User: How does this starting nanobody sit on its target, a TACK group protein containing the guanine nucleotide exchange domain of elongation factor EF1B beta/delta?

Target: MDMAKMGLIYKINPREPGKETIDSIIYKIKEIAEELGGEFLDYKIEPIAFGLYSVTILVSVDESDEVFPSKFESNISNLGEVSSIENVGMTRL

Starting binder: EVQLVESGGGLVQPGGSLRLSCVGSGRTVRDHVMGWYRQAPGQEPEFLARILKDGTTSYADSVKGRFTISRDLAKSTVYLQMDYLKPEDTAVYYCNAILLERYSDAWGQGTQVTVSS

Backbone model:
Amino acid sequence: MDMAKMGLIYKINPREPGKETIDSIIYKIKEIAEELGGEFLDYKIEPIAFGLYSVTILVSVDESDEVFPSKFESNISNLGEVSSIENVGMTRL
Amino acid sequence: EVQLVESGGGLVQPGGSLRLSCVGSGRTVRDHVMGWYRQAPGQEPEFLARILKDGTTSYADSVKGRFTISRDLAKSTVYLQMDYLKPEDTAVYYCNAILLERYSDAWGQGTQVTVSS
């Protein structure tokens, strides 16, 4: 049997409005996911208010990697452009 | 509403080939991560192949080299080409779309593949 992958779904709120902020966050998220041994699979952008958008992302990681969620969340929350990150779901991939 | 319809299953001899198709409603194939899974009786579903929105593909080790996922965006269709089939490939094959905007998956009803001498 191949190793199972876990899909982690995060909601990320940028600190500033604008497409450039979102693009920068997505670029950095892809890099951080790869560095930590995960894979960035997908994202969606949803408007919230006043030109701000929320970003939902999907990342894949080996089911056995128990430390990825905490490291990923810490690295993303430390980005100056990010107001918050929240794990909003999991799925088996 | 997302709808996925698989086709192309059937009975094939060991060593044979089949191509499965999955037609997705609207822009489903363009707008979502698509995948193929299979389930044999009494087993948990097994991931086989995935294609991302940017076209990147990945495969389970059990089928790497024998199965190929592809898509035709104009036809809103995802394919699974299966070569050199073995009796252990016998299963119901499902197309899947990850609906990130809904925190859920969409599944087709499945298509039976039977590999038997």

Advisor: All structures and binding effects here are computed, not measured. Numbering is sequential along each chain, with no antibody scheme.

The binder lies across the target's strands. In CDR3, Leu100 nestles among target Ile9, Asp42 to Lys44 and Thr56 to Leu58, Ile98 meets target Leu58, and Tyr103 covers target Ile9 and Val88. In CDR2, Leu52 rests against target Leu41, and Lys53 pairs with target Asp42. CDR1 reaches target Asp42 and Lys44, while the framework meets target Asp2, Arg92 and Leu93. Each variant is compared with the template, the best design so far.

User: Will the target be bound less tightly after changing lysine 53 to arginine?

Advisor: No, more tightly, by prediction, and this variant becomes the template. Both side chains form a salt bridge with target Asp42, hydrogen-bond to the target's Tyr43 backbone and lie near its positive Lys44, so the contacts leave the gain unexplained.

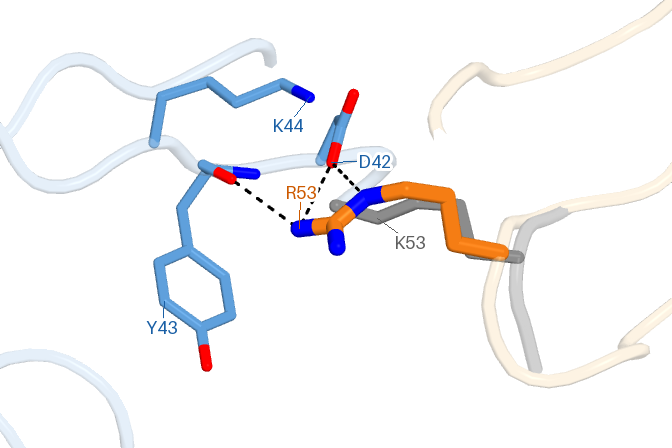
Binder lysine 53 (gray) to arginine (orange), with target Asp42, Tyr43 and Lys44 (blue). These views use one predicted model apiece and draw its polar contacts as dashes; only those that persist from model to model count as bonds in the text.

User: Is histidine 32 to asparagine bad news for binding?

Advisor: It is predicted to be neither good nor bad, so the template stays. Binder His32 has no steady target contact, and Asn32 only grazes target Lys44.

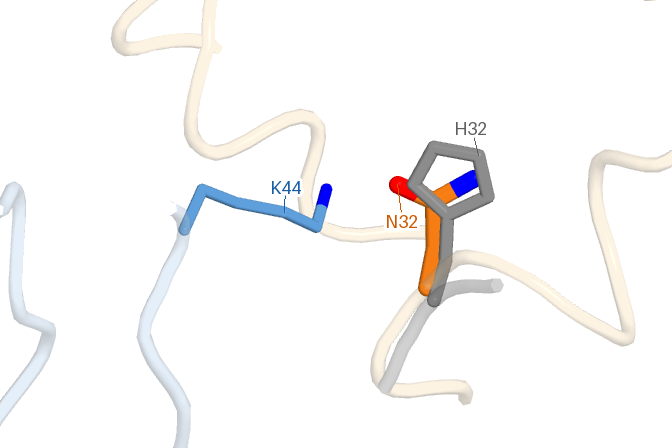
Histidine 32 to asparagine, with target Lys44.

User: Does aspartate 105 to glutamine tend to improve or spoil binding?

Advisor: It greatly improves predicted binding and joins the template. Binder Asp105 only brushes target Thr91, whereas Gln105 hydrogen-bonds to it and to the target's Arg92 backbone. The longer, neutral amide can both donate and accept hydrogen bonds, which probably suits this strand.

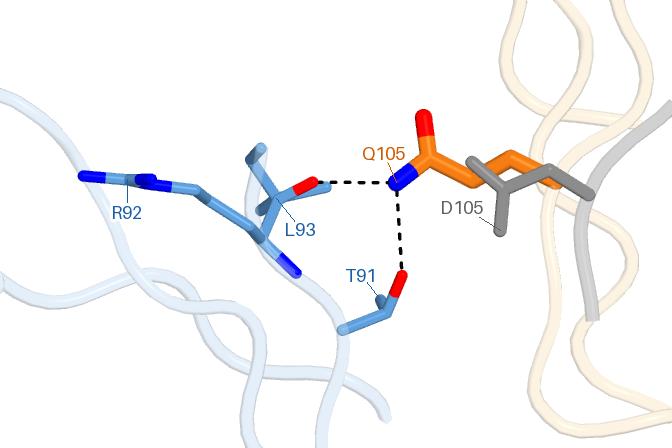
Aspartate 105 to glutamine, with target Thr91, Arg92 and Leu93.

User: Could valine 29 to isoleucine, threonine 57 to isoleucine, isoleucine 98 to leucine and glutamine 105 to aspartate together boost affinity?

Advisor: No, predicted affinity falls sharply. Binder position 105 loses its hydrogen bonds, a likely cause given the previous variant. Binder Leu98 also loses target Leu58 while keeping Leu93. Binder positions 29 and 57 make no steady contact before or after.

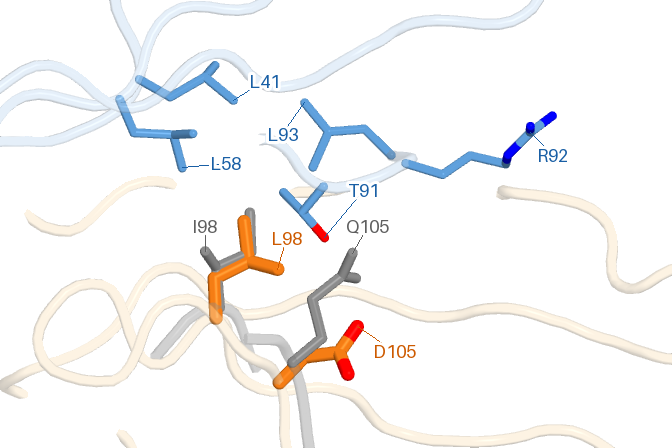
Isoleucine 98 to leucine and glutamine 105 to aspartate, with target Leu58 and Thr91 to Leu93.

User: Is binding preserved, improved or reduced following isoleucine 98 to aspartate?

Advisor: Greatly reduced, in the prediction, and no reliable pose emerges. Binder Ile98 lies against target Leu58 and Leu93, and burying a charge between those leucines is probably costly.

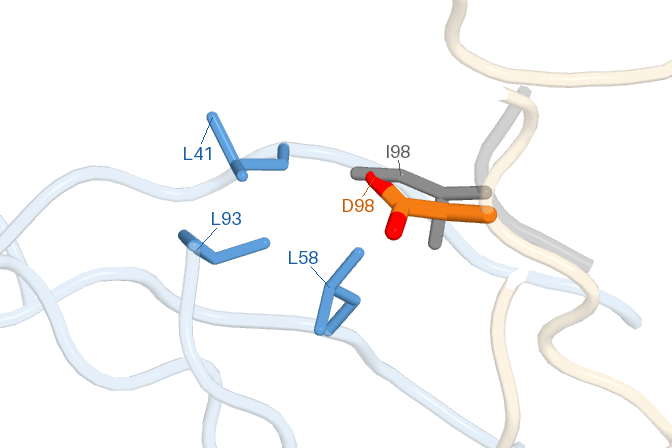
Isoleucine 98 to aspartate, with target Leu41, Leu58 and Leu93.

User: Will the target be held less tightly after leucine 52 to glutamine, isoleucine 98 to valine, leucine 100 to serine and glutamine 105 to histidine?

Advisor: Yes, far less tightly, as modelled. Binder Val98 hardly reaches target Leu58 and Leu93, and Ser100 trades broad packing for a backbone hydrogen bond to target Lys44. Binder His105 retains glutamine's hydrogen bonds, and Gln52 adds others to target Glu39 and the Phe40 backbone. These polar gains apparently cannot offset the lost packing.

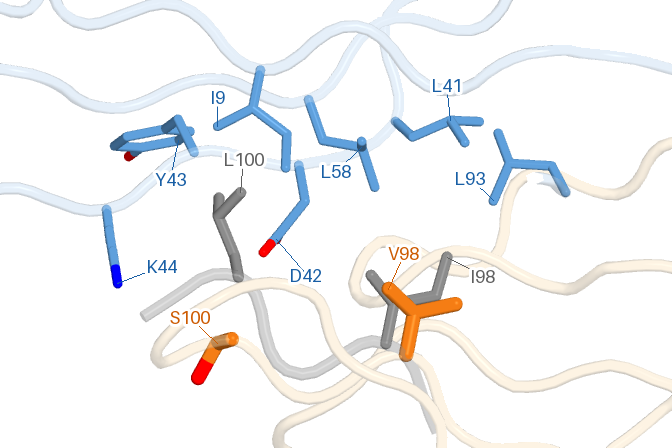
Leucine 100 to serine and isoleucine 98 to valine, with target Lys44, Leu58 and Leu93.

User: Is it bad news to combine histidine 32 to asparagine, arginine 53 to lysine, leucine 100 to isoleucine and tyrosine 103 to valine?

Advisor: No, it is good news for predicted binding, and all four enter the template. Binder Asn32 now hydrogen-bonds to target Lys44, and Lys53 keeps its bridge to target Asp42 without crowding that lysine's charge. Binder Ile100 gives up target Ile9, which Val103 still covers while adding target Gly89. This variant alone cannot apportion the credit.

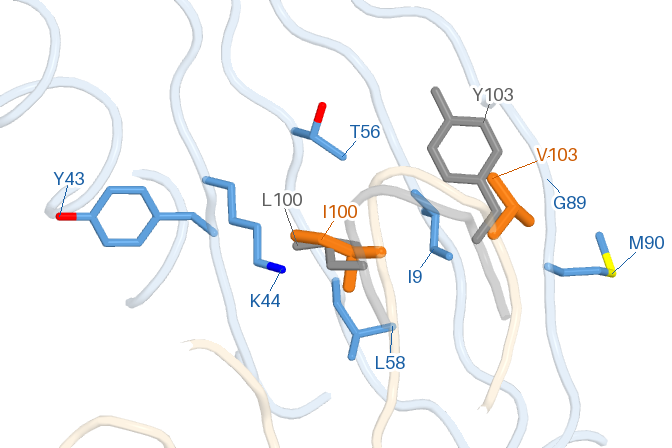
Leucine 100 to isoleucine and tyrosine 103 to valine, with target Ile9, Lys44, Leu58 and Gly89.

User: Do aspartate 31 to asparagine, lysine 53 to isoleucine, isoleucine 98 to leucine and glutamine 105 to threonine together improve or spoil binding?

Advisor: They badly spoil computed binding. Binder Ile53 cannot form the salt bridge to target Asp42, and Thr105 misses the target's Arg92 backbone. Target Lys44 gains a backbone hydrogen bond from binder Asn31 but loses its bonds to binder Asn32 and Glu101. Binder Leu98 keeps isoleucine's partners.

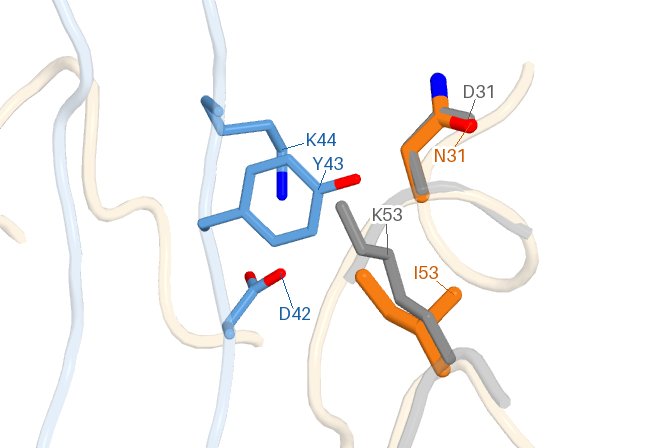
Lysine 53 to isoleucine and aspartate 31 to asparagine, with target Asp42 to Lys44.

User: Could leucine 52 to isoleucine, lysine 53 to arginine, isoleucine 100 to tryptophan and glutamate 101 to tryptophan boost affinity?

Advisor: No, expected affinity drops steeply, with no dependable pose. Tryptophan may be too bulky for binder Ile100's site, and it cannot reproduce binder Glu101's salt bridge to target Lys44.

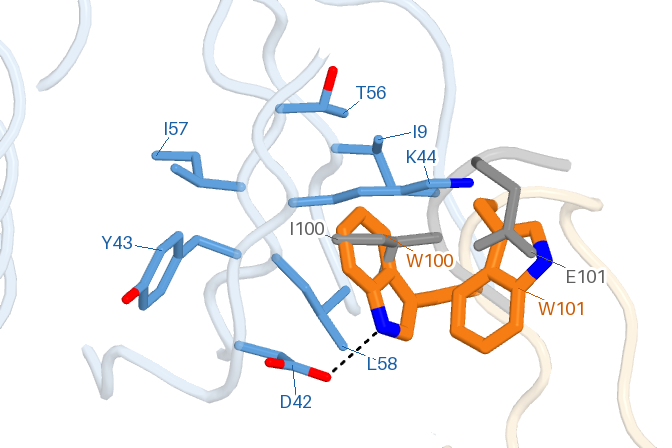
Isoleucine 100 and glutamate 101 to tryptophan, with target Lys44, Thr56 and Leu58.

User: Is binding preserved following aspartate 31 to asparagine, arginine 50 to lysine, lysine 53 to arginine and glutamate 101 to histidine?

Advisor: No, it is predicted to be much reduced. Binder position 50 shifts from target Leu93 to Leu41 and a salt bridge with Glu39. Target Lys44 gains a backbone hydrogen bond from binder Asn31, but loses its bonds to binder Asn32 and Glu101 and has positive Arg53 nearby, plausibly a poorer setting for its charge.

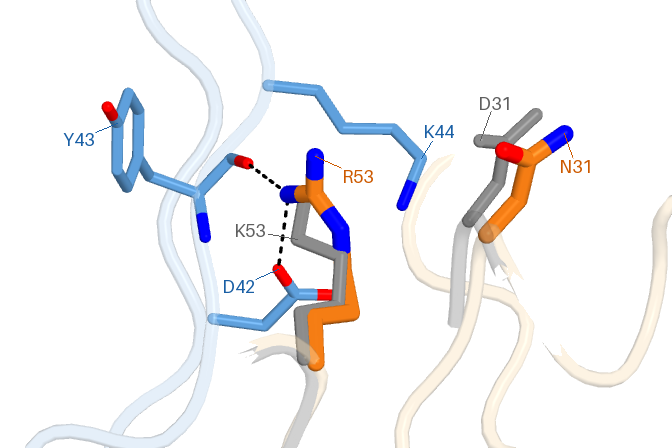
Lysine 53 to arginine and aspartate 31 to asparagine, with target Asp42 to Lys44.

User: Will the target be bound less tightly after valine 103 to proline?

Advisor: No, about equally tightly by prediction, so the template keeps valine. Proline retains target Ile9 but leaves Val88 and Gly89, suggesting those two contacts are dispensable.

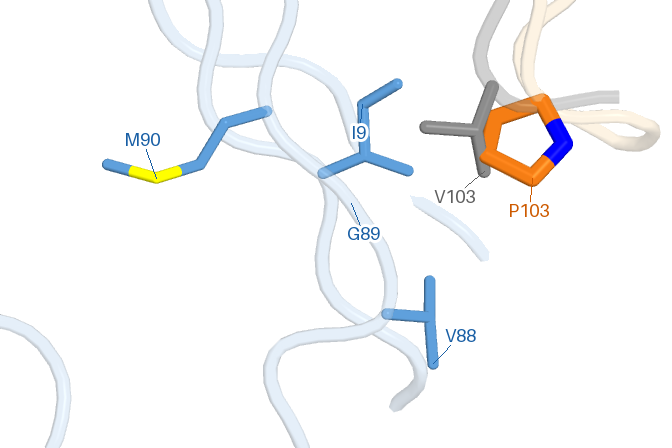
Valine 103 to proline, with target Ile9, Val88 and Gly89.

User: Are asparagine 32 to serine, lysine 53 to arginine, isoleucine 98 to lysine and isoleucine 100 to proline bad news together?

Advisor: Yes, very bad news for modelled binding, and the pose changes. Binder Lys98 finds a salt bridge with target Glu39, but neither it nor Pro100 retains target Leu58. Binder Ser32 and Arg53 lack the hydrogen bonds to target Lys44 and Tyr43, respectively.

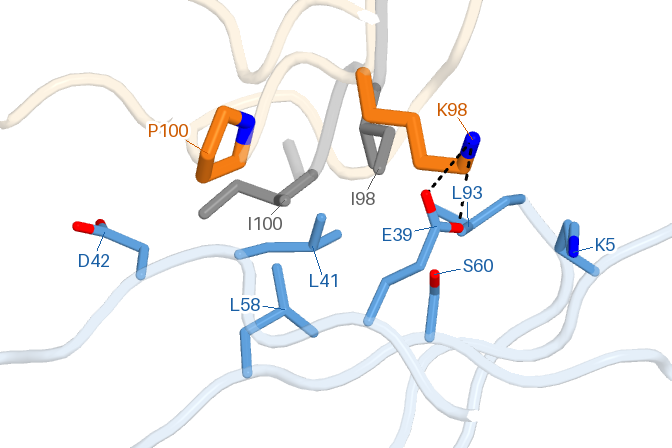
Isoleucine 100 to proline and isoleucine 98 to lysine, with the old binder overlaid on the new pose near target Glu39, Leu41 and Leu58.

User: Does aspartate 31 to proline tend to improve or spoil binding?

Advisor: It severely spoils predicted binding. Binder Asp31 only skims target Asp42 and Lys44, yet with proline there, binder Asn32 and Ile100 both lose their hold on that lysine. Proline's rigid backbone may distort CDR1.

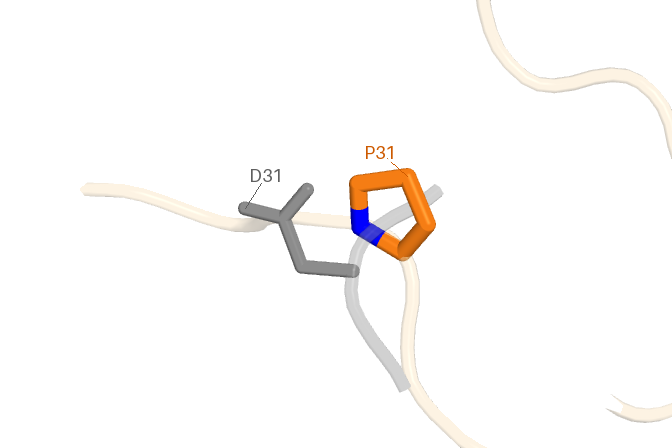
Aspartate 31 to proline, with no target residue near enough to draw.

User: Could asparagine 32 to lysine boost affinity?

Advisor: No, it is expected to reduce it. Binder Lys32 makes no steady contact, and target Lys44 loses both asparagine's hydrogen bond and the bridge from binder Glu101. Repulsion between the lysines may contribute.

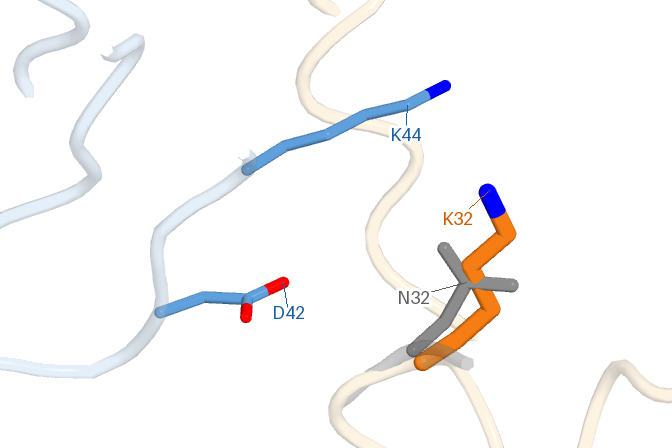
Asparagine 32 to lysine, with target Asp42 and Lys44.

User: Is binding preserved, improved or reduced following aspartate 31 to phenylalanine, asparagine 32 to serine, valine 33 to tryptophan and isoleucine 100 to proline?

Advisor: Heavily reduced, as computed, with no trustworthy pose. Added bulk in CDR1 and proline in CDR3 may disrupt the fit around target Leu41 to Lys44, though no single replacement can be blamed.

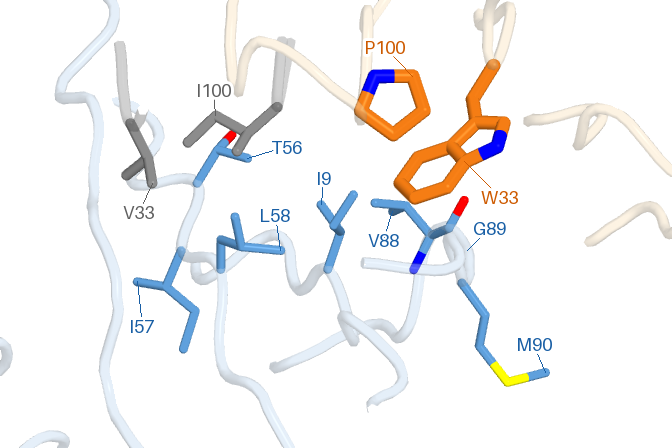
Isoleucine 100 to proline and valine 33 to tryptophan, with target Ile9, Thr56 and Leu58.

User: Will the target be held less tightly after lysine 53 to aspartate?

Advisor: Yes, less tightly, by prediction. Binder Asp53 faces target Asp42 with a like charge, which probably turns attraction into repulsion. It bridges to target Lys44 instead, but binder Asn32 and Glu101 lose their bonds there.

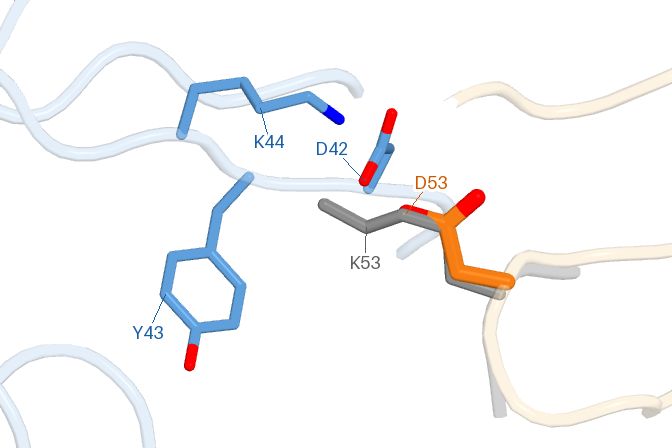
Lysine 53 to aspartate, with target Asp42 to Lys44.

User: Is isoleucine 100 to tyrosine bad news for binding?

Advisor: Yes, the predicted loss is large. Tyrosine reaches target Ile9 and hydrogen-bonds to Asp42, but leaves target Tyr43 and Ile57, while binder Asn32 loses its bond to target Lys44. The ring probably fits this site poorly.

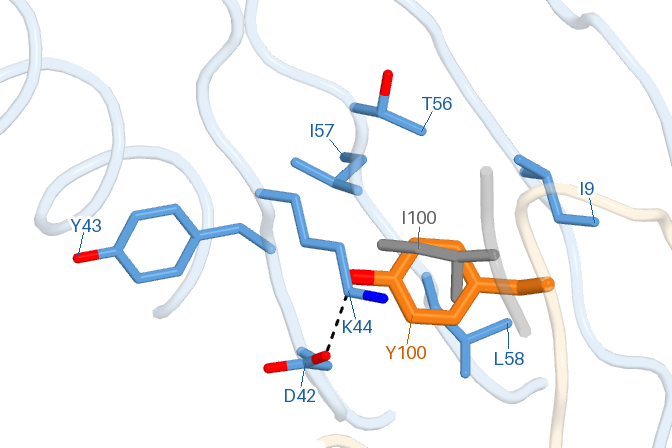
Isoleucine 100 to tyrosine, with target Ile9, Asp42, Tyr43 and Ile57.

User: Does isoleucine 100 to leucine tend to improve or spoil binding?

Advisor: It tends to spoil it in the prediction. Leucine gains target Ile9 but loses Lys44 and Ile57, and binder Asn32's hydrogen bond disappears. The two side chains are the same size, so branching seems to matter.

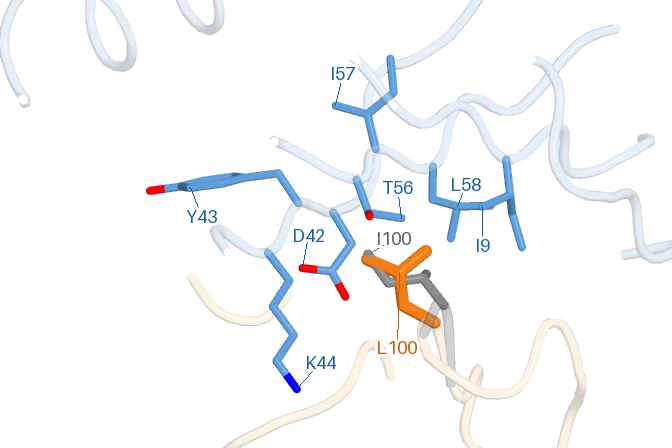
Isoleucine 100 to leucine, with target Ile9, Lys44 and Ile57.

User: Could leucine 52 to aspartate boost affinity?

Advisor: No, modelled affinity falls. Binder Leu52 rests against target Leu41, which aspartate scarcely reaches. A short, charged side chain is presumably a poor partner for that nonpolar surface.

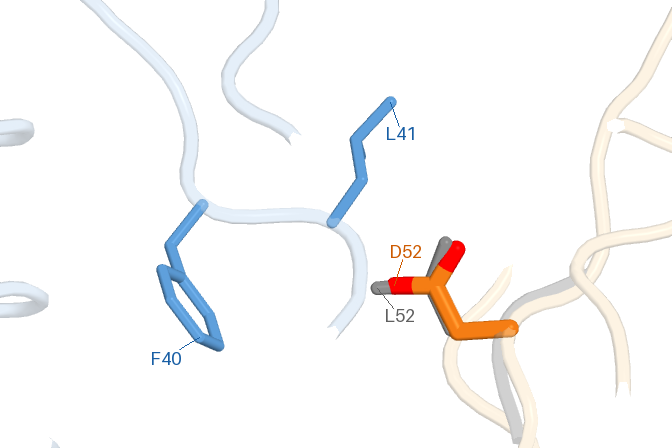
Leucine 52 to aspartate, with target Phe40 and Leu41.

User: Which design comes out best overall?

Advisor: The template carrying histidine 32 to asparagine, leucine 100 to isoleucine, tyrosine 103 to valine and aspartate 105 to glutamine, with position 53 back at lysine. It is predicted to bind far better than the start, with a confidently modelled interface.

Final binder: EVQLVESGGGLVQPGGSLRLSCVGSGRTVRDNVMGWYRQAPGQEPEFLARILKDGTTSYADSVKGRFTISRDLAKSTVYLQMDYLKPEDTAVYYCNAILIERVSQAWGQGTQVTVSS

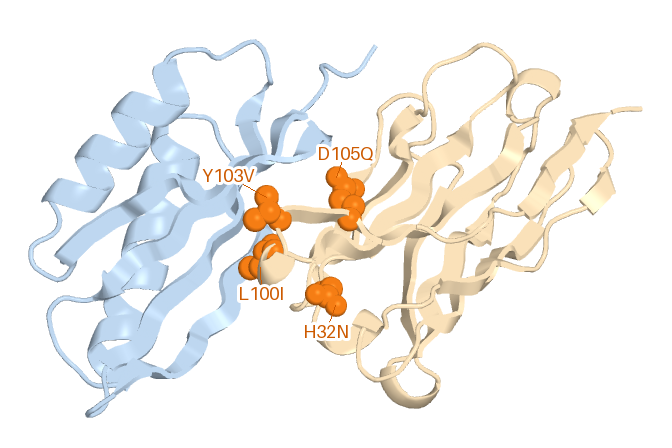
The whole final complex, with the target pale blue, the binder pale orange and side chains that differ from the start as orange spheres.

User: What does this target want from a binder?

Advisor: The predictions favor aliphatic side chains against its strands: binder Ile98 on target Leu58 and Leu93, binder Leu52 on target Leu41, and binder Ile100 across target Asp42 to Lys44 and Thr56 to Leu58. Shape counts, since even leucine does worse at binder position 100.

Around that core, they favor matched polar partners. Binder Gln105, bonding to target Thr91 and the Arg92 backbone, gives the clearest single gain. Target Asp42 suits lysine or arginine at binder position 53, and target Lys44 appears well served by binder Asn32 and Glu101.

On the binder, the predictions argue against aspartate at 52, 53, 98 or 105, lysine at 32 and an aromatic ring at 100. Proline is tolerated at 103 but best avoided at 31, where even a lightly contacting residue seems to support its neighbors.